The starting design was a nanobody, modelled against a helical face of a DUF1476 domain-containing protein from Pseudomonadota.

Starting nanobody: QVQLVESGGGLVQAGGSLRLSCAASGFDLFDDLAAWYRQAPGKEREWVAAISMYSSAAKYADSVKGRFTISRDNAKNTVYLQMNSLKPEDTAVYYCYVMDEEDYWGQGTQVTVSA

Target: MTTFDEREQAFENKFKHDEELQFRIFARRAKLIGLWAAGHLGLDGEDAAGYARQIVDVDFAEPGHRDILRRIHEDFQAKGVDISEHRIEKEMEILLEEARRQIYES

The predicted pose of the binder on its target:
């Protein structure tokens, strides 16, 4: 079990009784990390939006949130973007808090 | 600009069925997960079901699993909620929700289930 998995589980437990907020927060985080990753892949405009949509779909469809981490890292490797899984994990942690702030303040 | 218009609500007897529709305009970018929420009088709004715009993967609240089915028709920019085996406790205003740059909510459609 990794520190990333432990933090994800802790967040899910914190919002266990509020499926409305949990759904919106994780969906928002997936969009934010998708846009972040698209930028590193050299995508902009509609291409960046399309990439983010794919990340949102993967995160929604699969149990857990490690699948989008793995997908982004694979896409980085395919394009020669030298960003580690650890760095992607750190960004996902930052963006989880940003997503929470956006949903609570909306 | 995204507009969401719900329809298909009404009065139905317990055990009956209704199909809700949510037609989206400006939705040609497929940026979103789509969802249905509901709010009964004096209660907090609750999530009912959600669907992915690409994979048609669907998730349901425990209270509606096995009775409700969410679906979408991308060609019509429409999301559906098929509600079967309706119970009086399903009585609520049902809202369509789409996540994009901002949250988009429809105006709601009333569902009333009589005993």
């Amino acid at each position: 079990m990794t520190t990333f998995d432990e933090r994800e589980q802790a967040f899910e437990n914190k919002f266990k009784h509020d499926e409305e907020l949990q759904f919106r927060i994780f969906a928002r985080r997936a969009k934010l990390i998708g846009l972040w990753a698209a930028g590193h892949l050299g995508l902009d405009g509609e291409d960046a939006a399309g990439y983010a949509r794919q990340i949102v779909d993967v995160d929604f469809a699969e149990p857990g949130h490690r699948d989008i981490l793995r997908r982004i890292h694979e896409d980085f490797q395919a394009k020669g973007v030298d960003i580690s899984e650890h760095r992607i994990e750190k960004e996902m942690e930052i963006l989880l808090e940003e997503a929470r702030r956006q949903i609570y303040e909306s | 600009q995204v507009q969401l218009v719900e329809s298909g609500g009404g009065l139905v007897q317990a055990g009956g069925s209704l199909r809700l529709s949510c037609a989206a305009s400006g939705f040609d970018l497929f940026d979103d997960l789509a969802a249905w929420y509901r709010q009964a009088p004096g209660k907090e709004r609750e999530w009912v079901a959600a669907i992915s715009m690409y994979s048609s993967a669907a998730k349901y609240a425990d209270s509606v699993k096995g009775r409700f089915t969410i679906s979408r028709d991308n060609a019509k920019n429409t999301v559906y909620l098929q509600m079967n085996s309706l119970k009086p406790e399903d009585t609520a205003v049902y809202y369509c929700y789409v996540m994009d740059e901002e949250d988009y909510w429809g105006q709601g459609t009333q569902v009333t289930v009589s005993a």

All structures and effects on binding here came from prediction, not experiment. Numbering runs sequentially along each chain, without an antibody scheme.

The binder's L33, A35, A50 and Y97 gathered around the target's F23, with L33 and A50 also reaching target F60. In CDR2, S52 and S55 hydrogen-bonded to target D57. The acidic CDR3 faced the target's R24, R28 and K31, while framework residues met target E19 and E20.

The first mutant combined L29->F in CDR1 with A50->L in CDR2. L29 had no consistent contact, whereas A50 rested against the target's F23 and F60. The mutant was a poorer predicted binder than the starting design, and no reliable pose emerged. Leucine may have crowded the aromatic rings, though its effect could not be separated from that of F29.

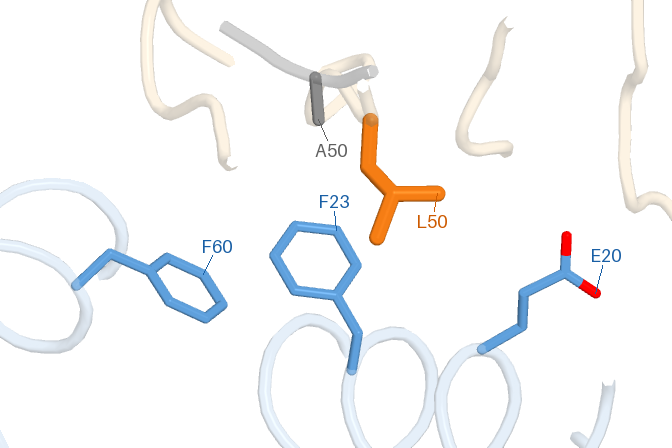
A50->L with target E20, F23 and F60, showing the old side chain in gray, the new in orange and target residues in blue. These views use one predicted model apiece and draw its polar contacts as dashes; a bond that most other predictions lack is treated as absent in the text.

Y54->D replaced a CDR2 ring lying against target D57, and D103->F removed a CDR3 acid paired with target R24 and R28. The calculation disfavored the pair and could not place the binder with confidence. Either mutation could have been costly, one bringing negative charges together and the other giving up salt bridges.

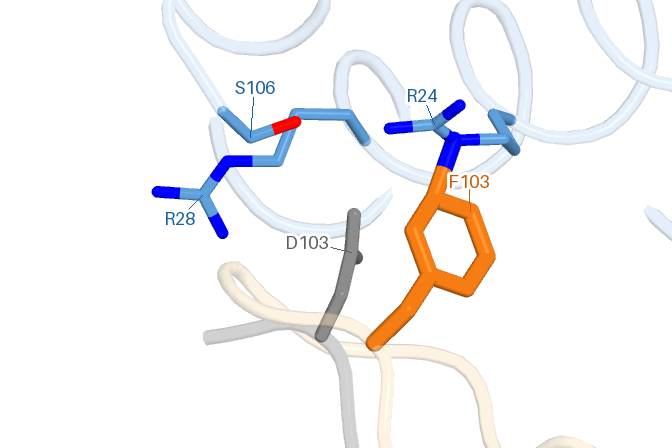
D103->F with target R24, R28 and S106.

Next came L33->A and M53->W. L33 had touched the target's F23, V56 and F60, while CDR2's M53 had no regular partner. This was a much poorer predicted binder, with no dependable pose. Lost leucine packing or the bulk of tryptophan might have been responsible.

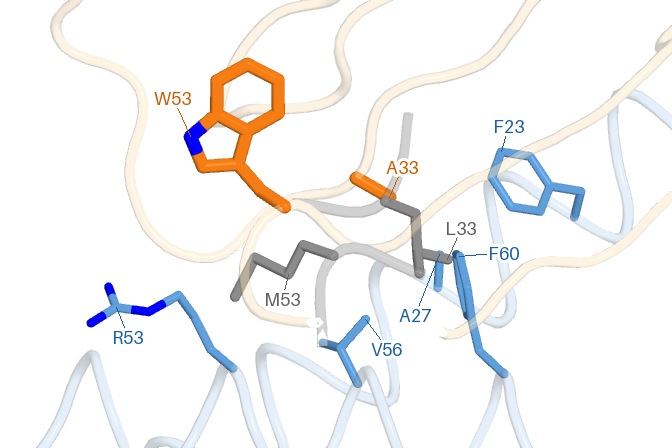
L33->A and M53->W with target F23, A27, R53, V56 and F60.

L33->I altered the same hydrophobic contact, alongside I51->T at a CDR2 residue that only grazed target F60. The mutant was disfavored by the calculation. Its placement was uncertain, leaving no contacts to explain why, and the starting design remained the current lead.

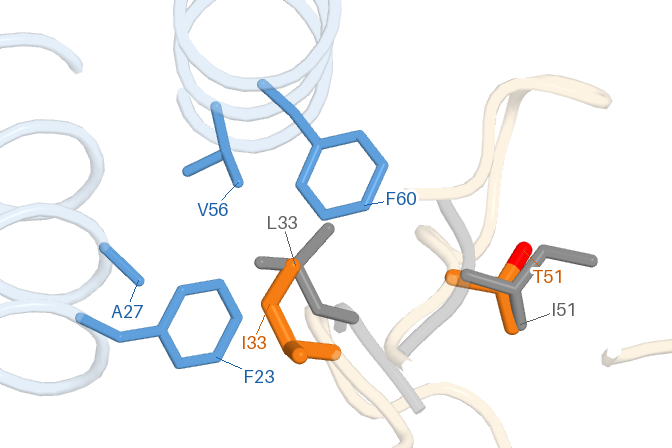
L33->I and I51->T with target F23, A27, V56 and F60.

I51->F enlarged that marginal residue, and S52->I replaced a serine that hydrogen-bonded to target D57 and leaned on target F60. The calculation strongly disfavored them and gave no convincing pose. Isoleucine has no hydroxyl to offer the aspartate, and added bulk at either position may have disturbed CDR2.

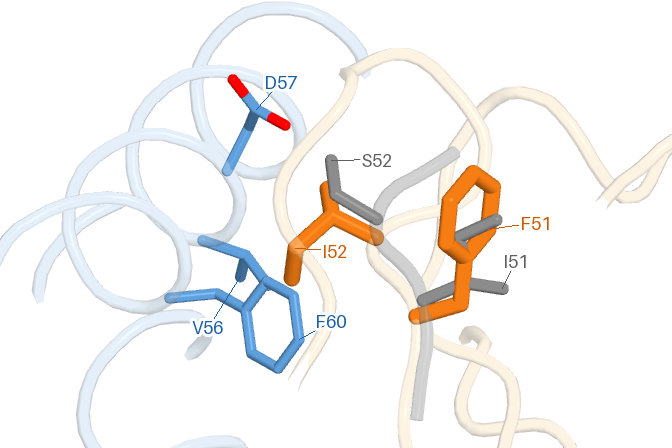
S52->I and I51->F, overlaid on the earlier design's pose, with target V56, D57 and F60.

L29->Q, L33->D and S52->Y together changed a non-contacting leucine, the leucine against the target's hydrophobic patch, and the serine bonded to target D57. The result was a far poorer predicted binder without a trustworthy pose. Burying an acid against phenylalanines is generally costly, and tyrosine may have been too large for the serine's place.

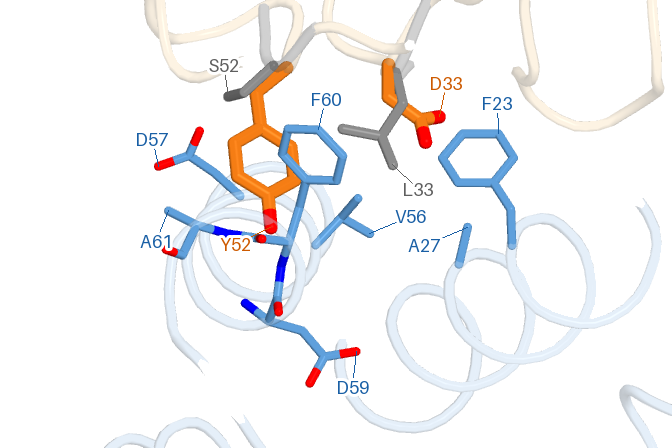
S52->Y and L33->D, overlaid on the earlier design's pose, with target F23, A27, V56, D57, D59, F60 and A61.

M53->P changed the methionine that had no steady contact, while D103->E lengthened the acid bridging to target R24 and R28. This mutant was a better predicted binder and became the current lead. P53 packed against the target's V56 and D57. E103 kept the R24 bridge, gave up R28, and reached target I103 and S106, hydrogen-bonding to the latter. The binder's D32 also took over from D31 in pairing with target R53. Proline may have steadied CDR2, and glutamate's reach may have helped, but neither was tested alone.

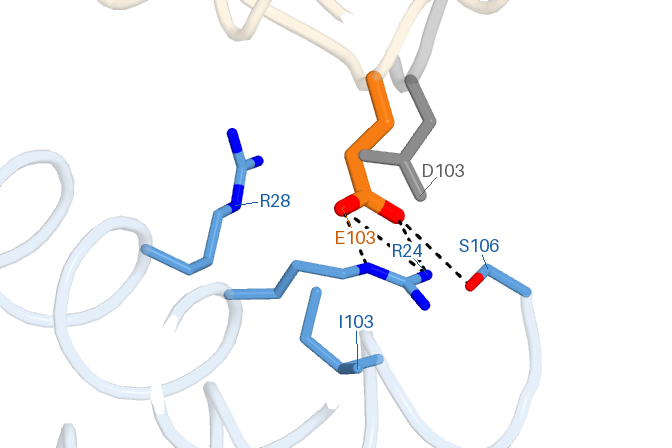
D103->E with target R24, R28, I103 and S106.

S52->D put an acid in place of the hydroxyl bonded to target D57, and E101->D shortened a CDR3 residue with a backbone hydrogen bond to target R28. The pair was disfavored relative to the current lead. Although the binder's D101 formed a salt bridge with target K31, its D52 sat close to target D57 without the hydrogen bond. Repulsion between those aspartates was the likeliest cost.

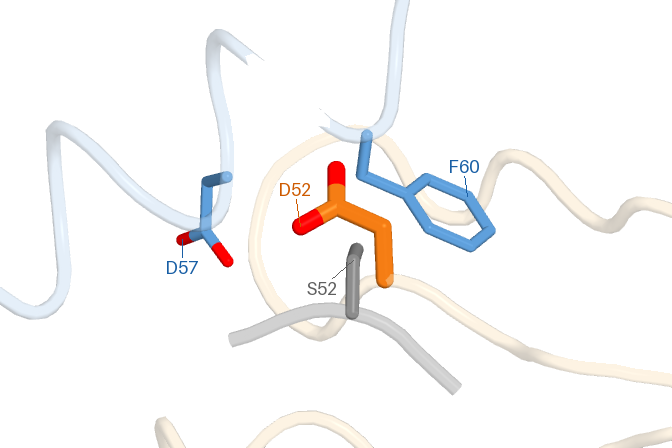
S52->D with target D57 and F60.

The next mutant carried D32->Y, removing the CDR1 salt bridge to target R53, and A57->R, at a CDR2 alanine touching target F60. The calculation favored it, and both mutations were carried forward. Y32 lay against target R53. The binder's R57 formed a salt bridge with target D57, hydrogen-bonded to its backbone, and packed on target F60 and A61. Arginine's long stem and charged tip seemed well suited to this mixed surface, although tyrosine may have shared the credit.

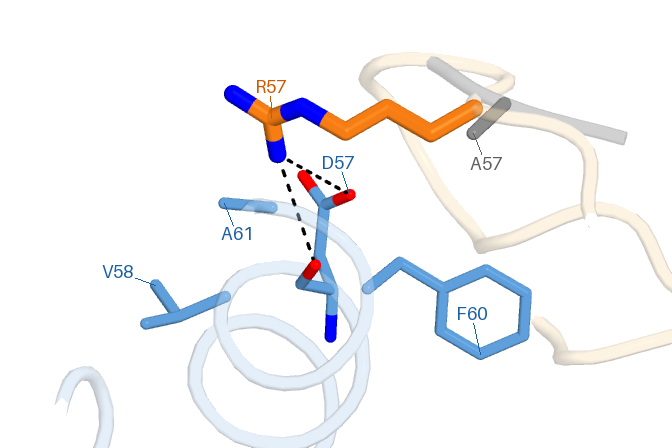
A57->R with target D57, V58, F60 and A61.

Y32->L, R57->K and K59->L changed the ring against target R53, the arginine bonded to target D57, and a CDR2 lysine resting on target F60. They made a poorer predicted binder. L32 and L59 retained their packing partners, but K57 lost the bonds to D57 and merely brushed target F60 and A61. This suggested that positive charge alone could not replace arginine's reach and hydrogen-bonding geometry.

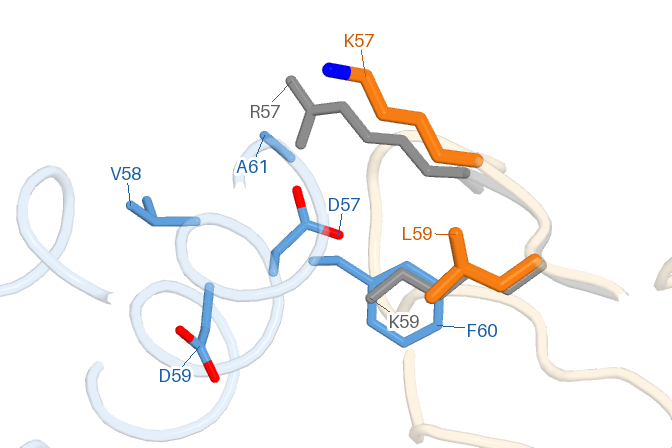
R57->K and K59->L with target D57, V58, D59, F60 and A61.

L33->A was then paired with E101->D. In the current lead, L33 touched target F23, V56 and F60, and E101 had a backbone hydrogen bond to target R28 and a salt bridge to target K31. The combination was favored by the calculation and became the current lead. D101 preserved those interactions, and A33 touched only F60. The binder's A35 and Y97 now met target F23, and Y37 hydrogen-bonded to the backbone of target E20, so the smaller residue perhaps allowed closer seating. Both mutations had appeared in disfavored mutants, suggesting that their earlier partners or the surrounding sequence had mattered.

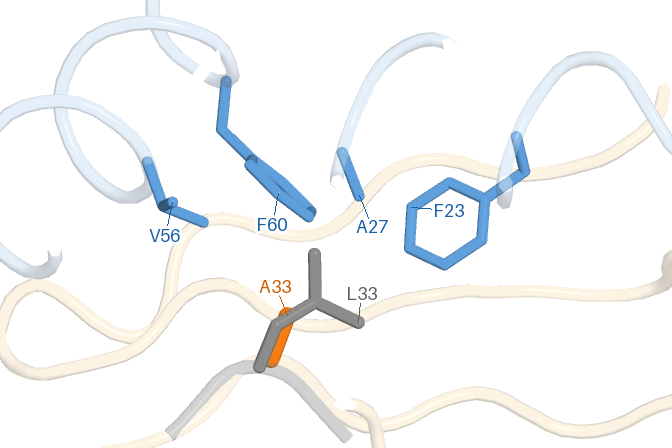
L33->A with target F23, A27, V56 and F60.

P53->K and S55->K replaced the proline against target V56 and D57 and a serine hydrogen-bonded to D57. The calculation heavily disfavored this mutant and settled on no reliable pose. Despite the nearby acid, long, flexible lysines apparently could not stand in for the compact residues of this turn.

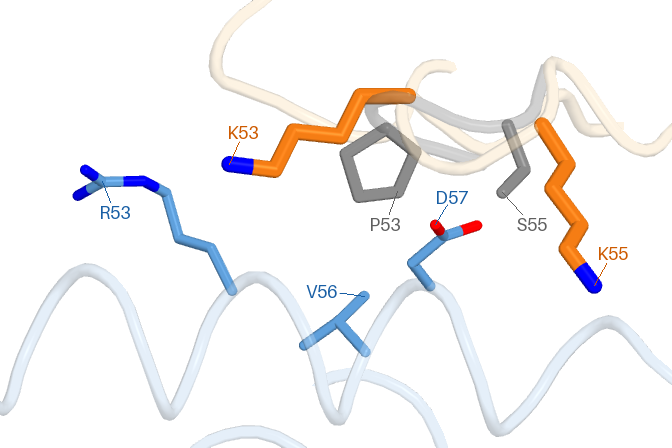
P53->K and S55->K, overlaid on the earlier design's pose, with target R53, V56 and D57.

Y32->F removed the hydroxyl from the ring against target R53, while M99->E charged a CDR3 residue lying across target R24, A27 and R28. A poorer predicted binder resulted. F32 still packed on R53, but E99 traded methionine's packing for a salt bridge to R28, and the binder's D100 and D101 lost their backbone hydrogen bonds to that arginine. Nonpolar contact was probably worth more here than another charge pair.

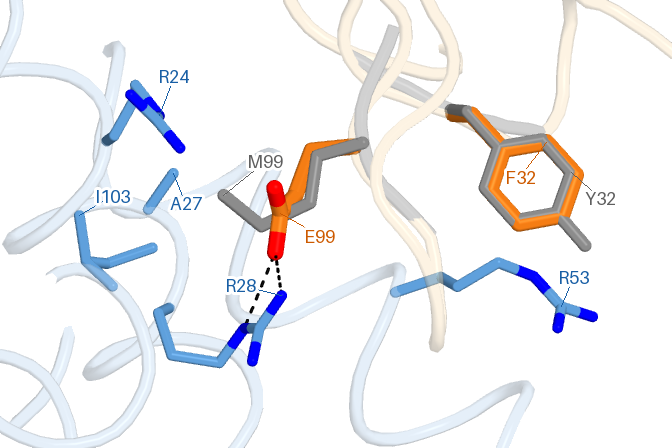
M99->E and Y32->F with target R24, A27, R28, R53 and I103.

D31->H changed a CDR1 residue now barely reaching target R53, and P53->V replaced the proline against target V56 and D57. This was a much poorer predicted binder. H31 gained packing and a backbone hydrogen bond with target R53, and V53 made a backbone hydrogen bond to target D57. However, proline's packing disappeared, along with the binder's R57 salt bridge, S55 backbone bond and Y54 hydrogen bond to target R53. These wider losses suggested that proline had been holding CDR2 in shape.

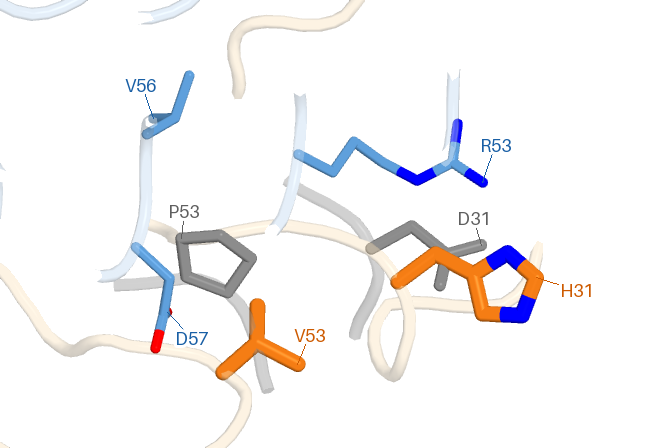
P53->V and D31->H with target R53, V56 and D57.

P53->L replaced the same proline, while E103->I removed the salt bridge to target R24 and hydrogen bond to target S106. The mutant was strongly disfavored and could not be confidently positioned. Plausibly, a looser turn compounded the loss of polar contacts.

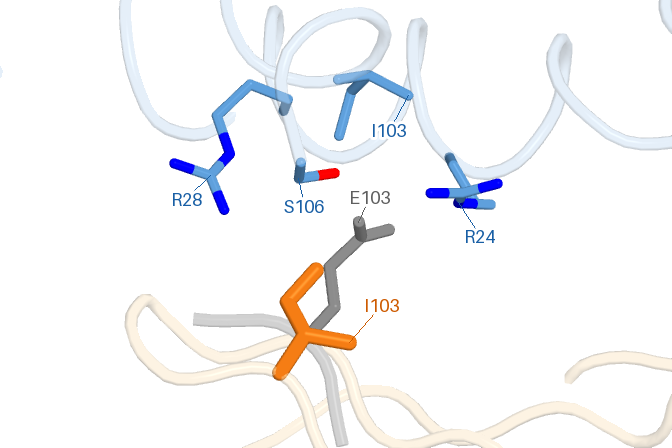
E103->I, overlaid on the earlier design's pose, with target R24, R28, I103 and S106.

D31->L, S56->G and D100->A changed the acid skimming target R53, a non-contacting CDR2 serine, and a CDR3 acid with a backbone hydrogen bond to target R28. Together they gave a better predicted binder, which became the current lead. L31 packed on target R53, G56 had no steady partner, and A100 just grazed target K31. The binder's W47 regained target E19, though the backbone bonds to target R28 were lost. Leucine's packing or glycine's backbone freedom may have helped, but the contacts did not fully explain the gain.

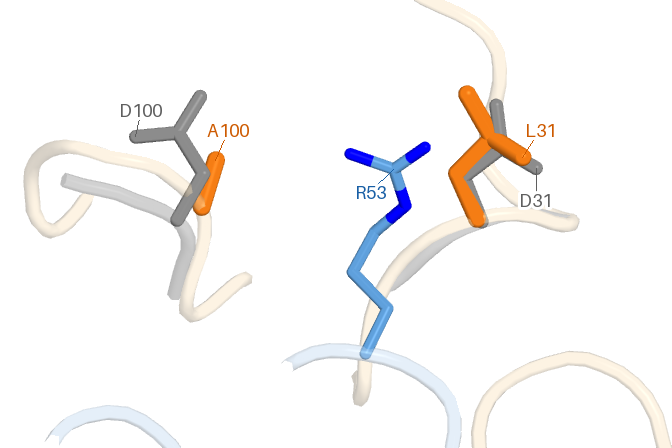
D100->A and D31->L with target R53.

S52->Y and E103->F put aromatic rings in place of the serine at target D57 and F60 and the glutamate at target R24 and S106. The calculation disfavored this by a wide margin and found no credible pose. As with earlier replacements at these positions, crowding and lost polar bonds were plausible causes.

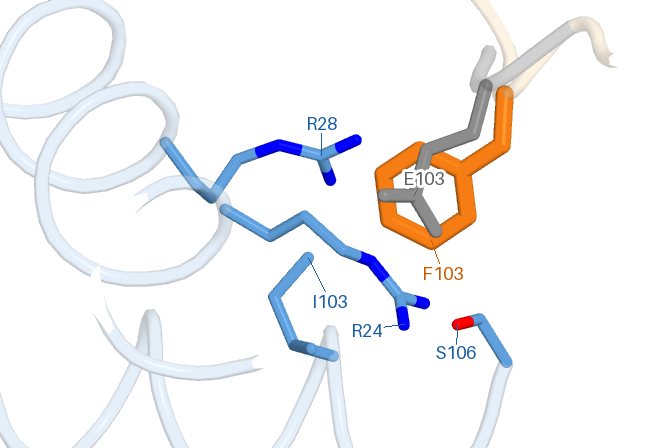
E103->F, overlaid on the earlier design's pose, with target R24, R28, I103 and S106.

The best design overall carried D31->L, D32->Y, L33->A, M53->P, S56->G, A57->R, D100->A, E101->D and D103->E. It was a far better predicted binder than the starting design, with a confidently modelled interface.

Final nanobody: QVQLVESGGGLVQAGGSLRLSCAASGFDLFLYAAAWYRQAPGKEREWVAAISPYSGRAKYADSVKGRFTISRDNAKNTVYLQMNSLKPEDTAVYYCYVMADEEYWGQGTQVTVSA

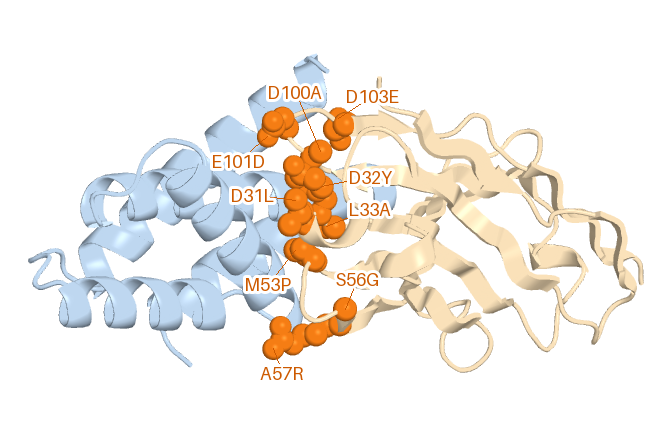
The whole final complex, with the target pale blue, the binder pale orange and side chains that differ from the start as orange spheres.

For this target, the predictions favored small binder residues at 33, 35 and 50 against target F23 and F60, flanked by aromatic Y37, W47 and Y97. Around target D57, they favored serines at binder positions 52 and 55, proline at 53, tyrosine at 54 and arginine at 57. Target R53 was suited by packing from the binder's L31 and Y32. At the basic patch, the preferred arrangement put the binder's M99 across target R24, A27 and R28, with D101 paired to target K31 and E103 to target R24.

The calculations disfavored mutants with bulk at binder positions 50 or 52, acids at 33, 52, 54 or 99, lysine at 55 or 57, a hydrophobic residue at 103, or a replacement for P53. Because mutations always came in combination, each of these preferences remained an inference.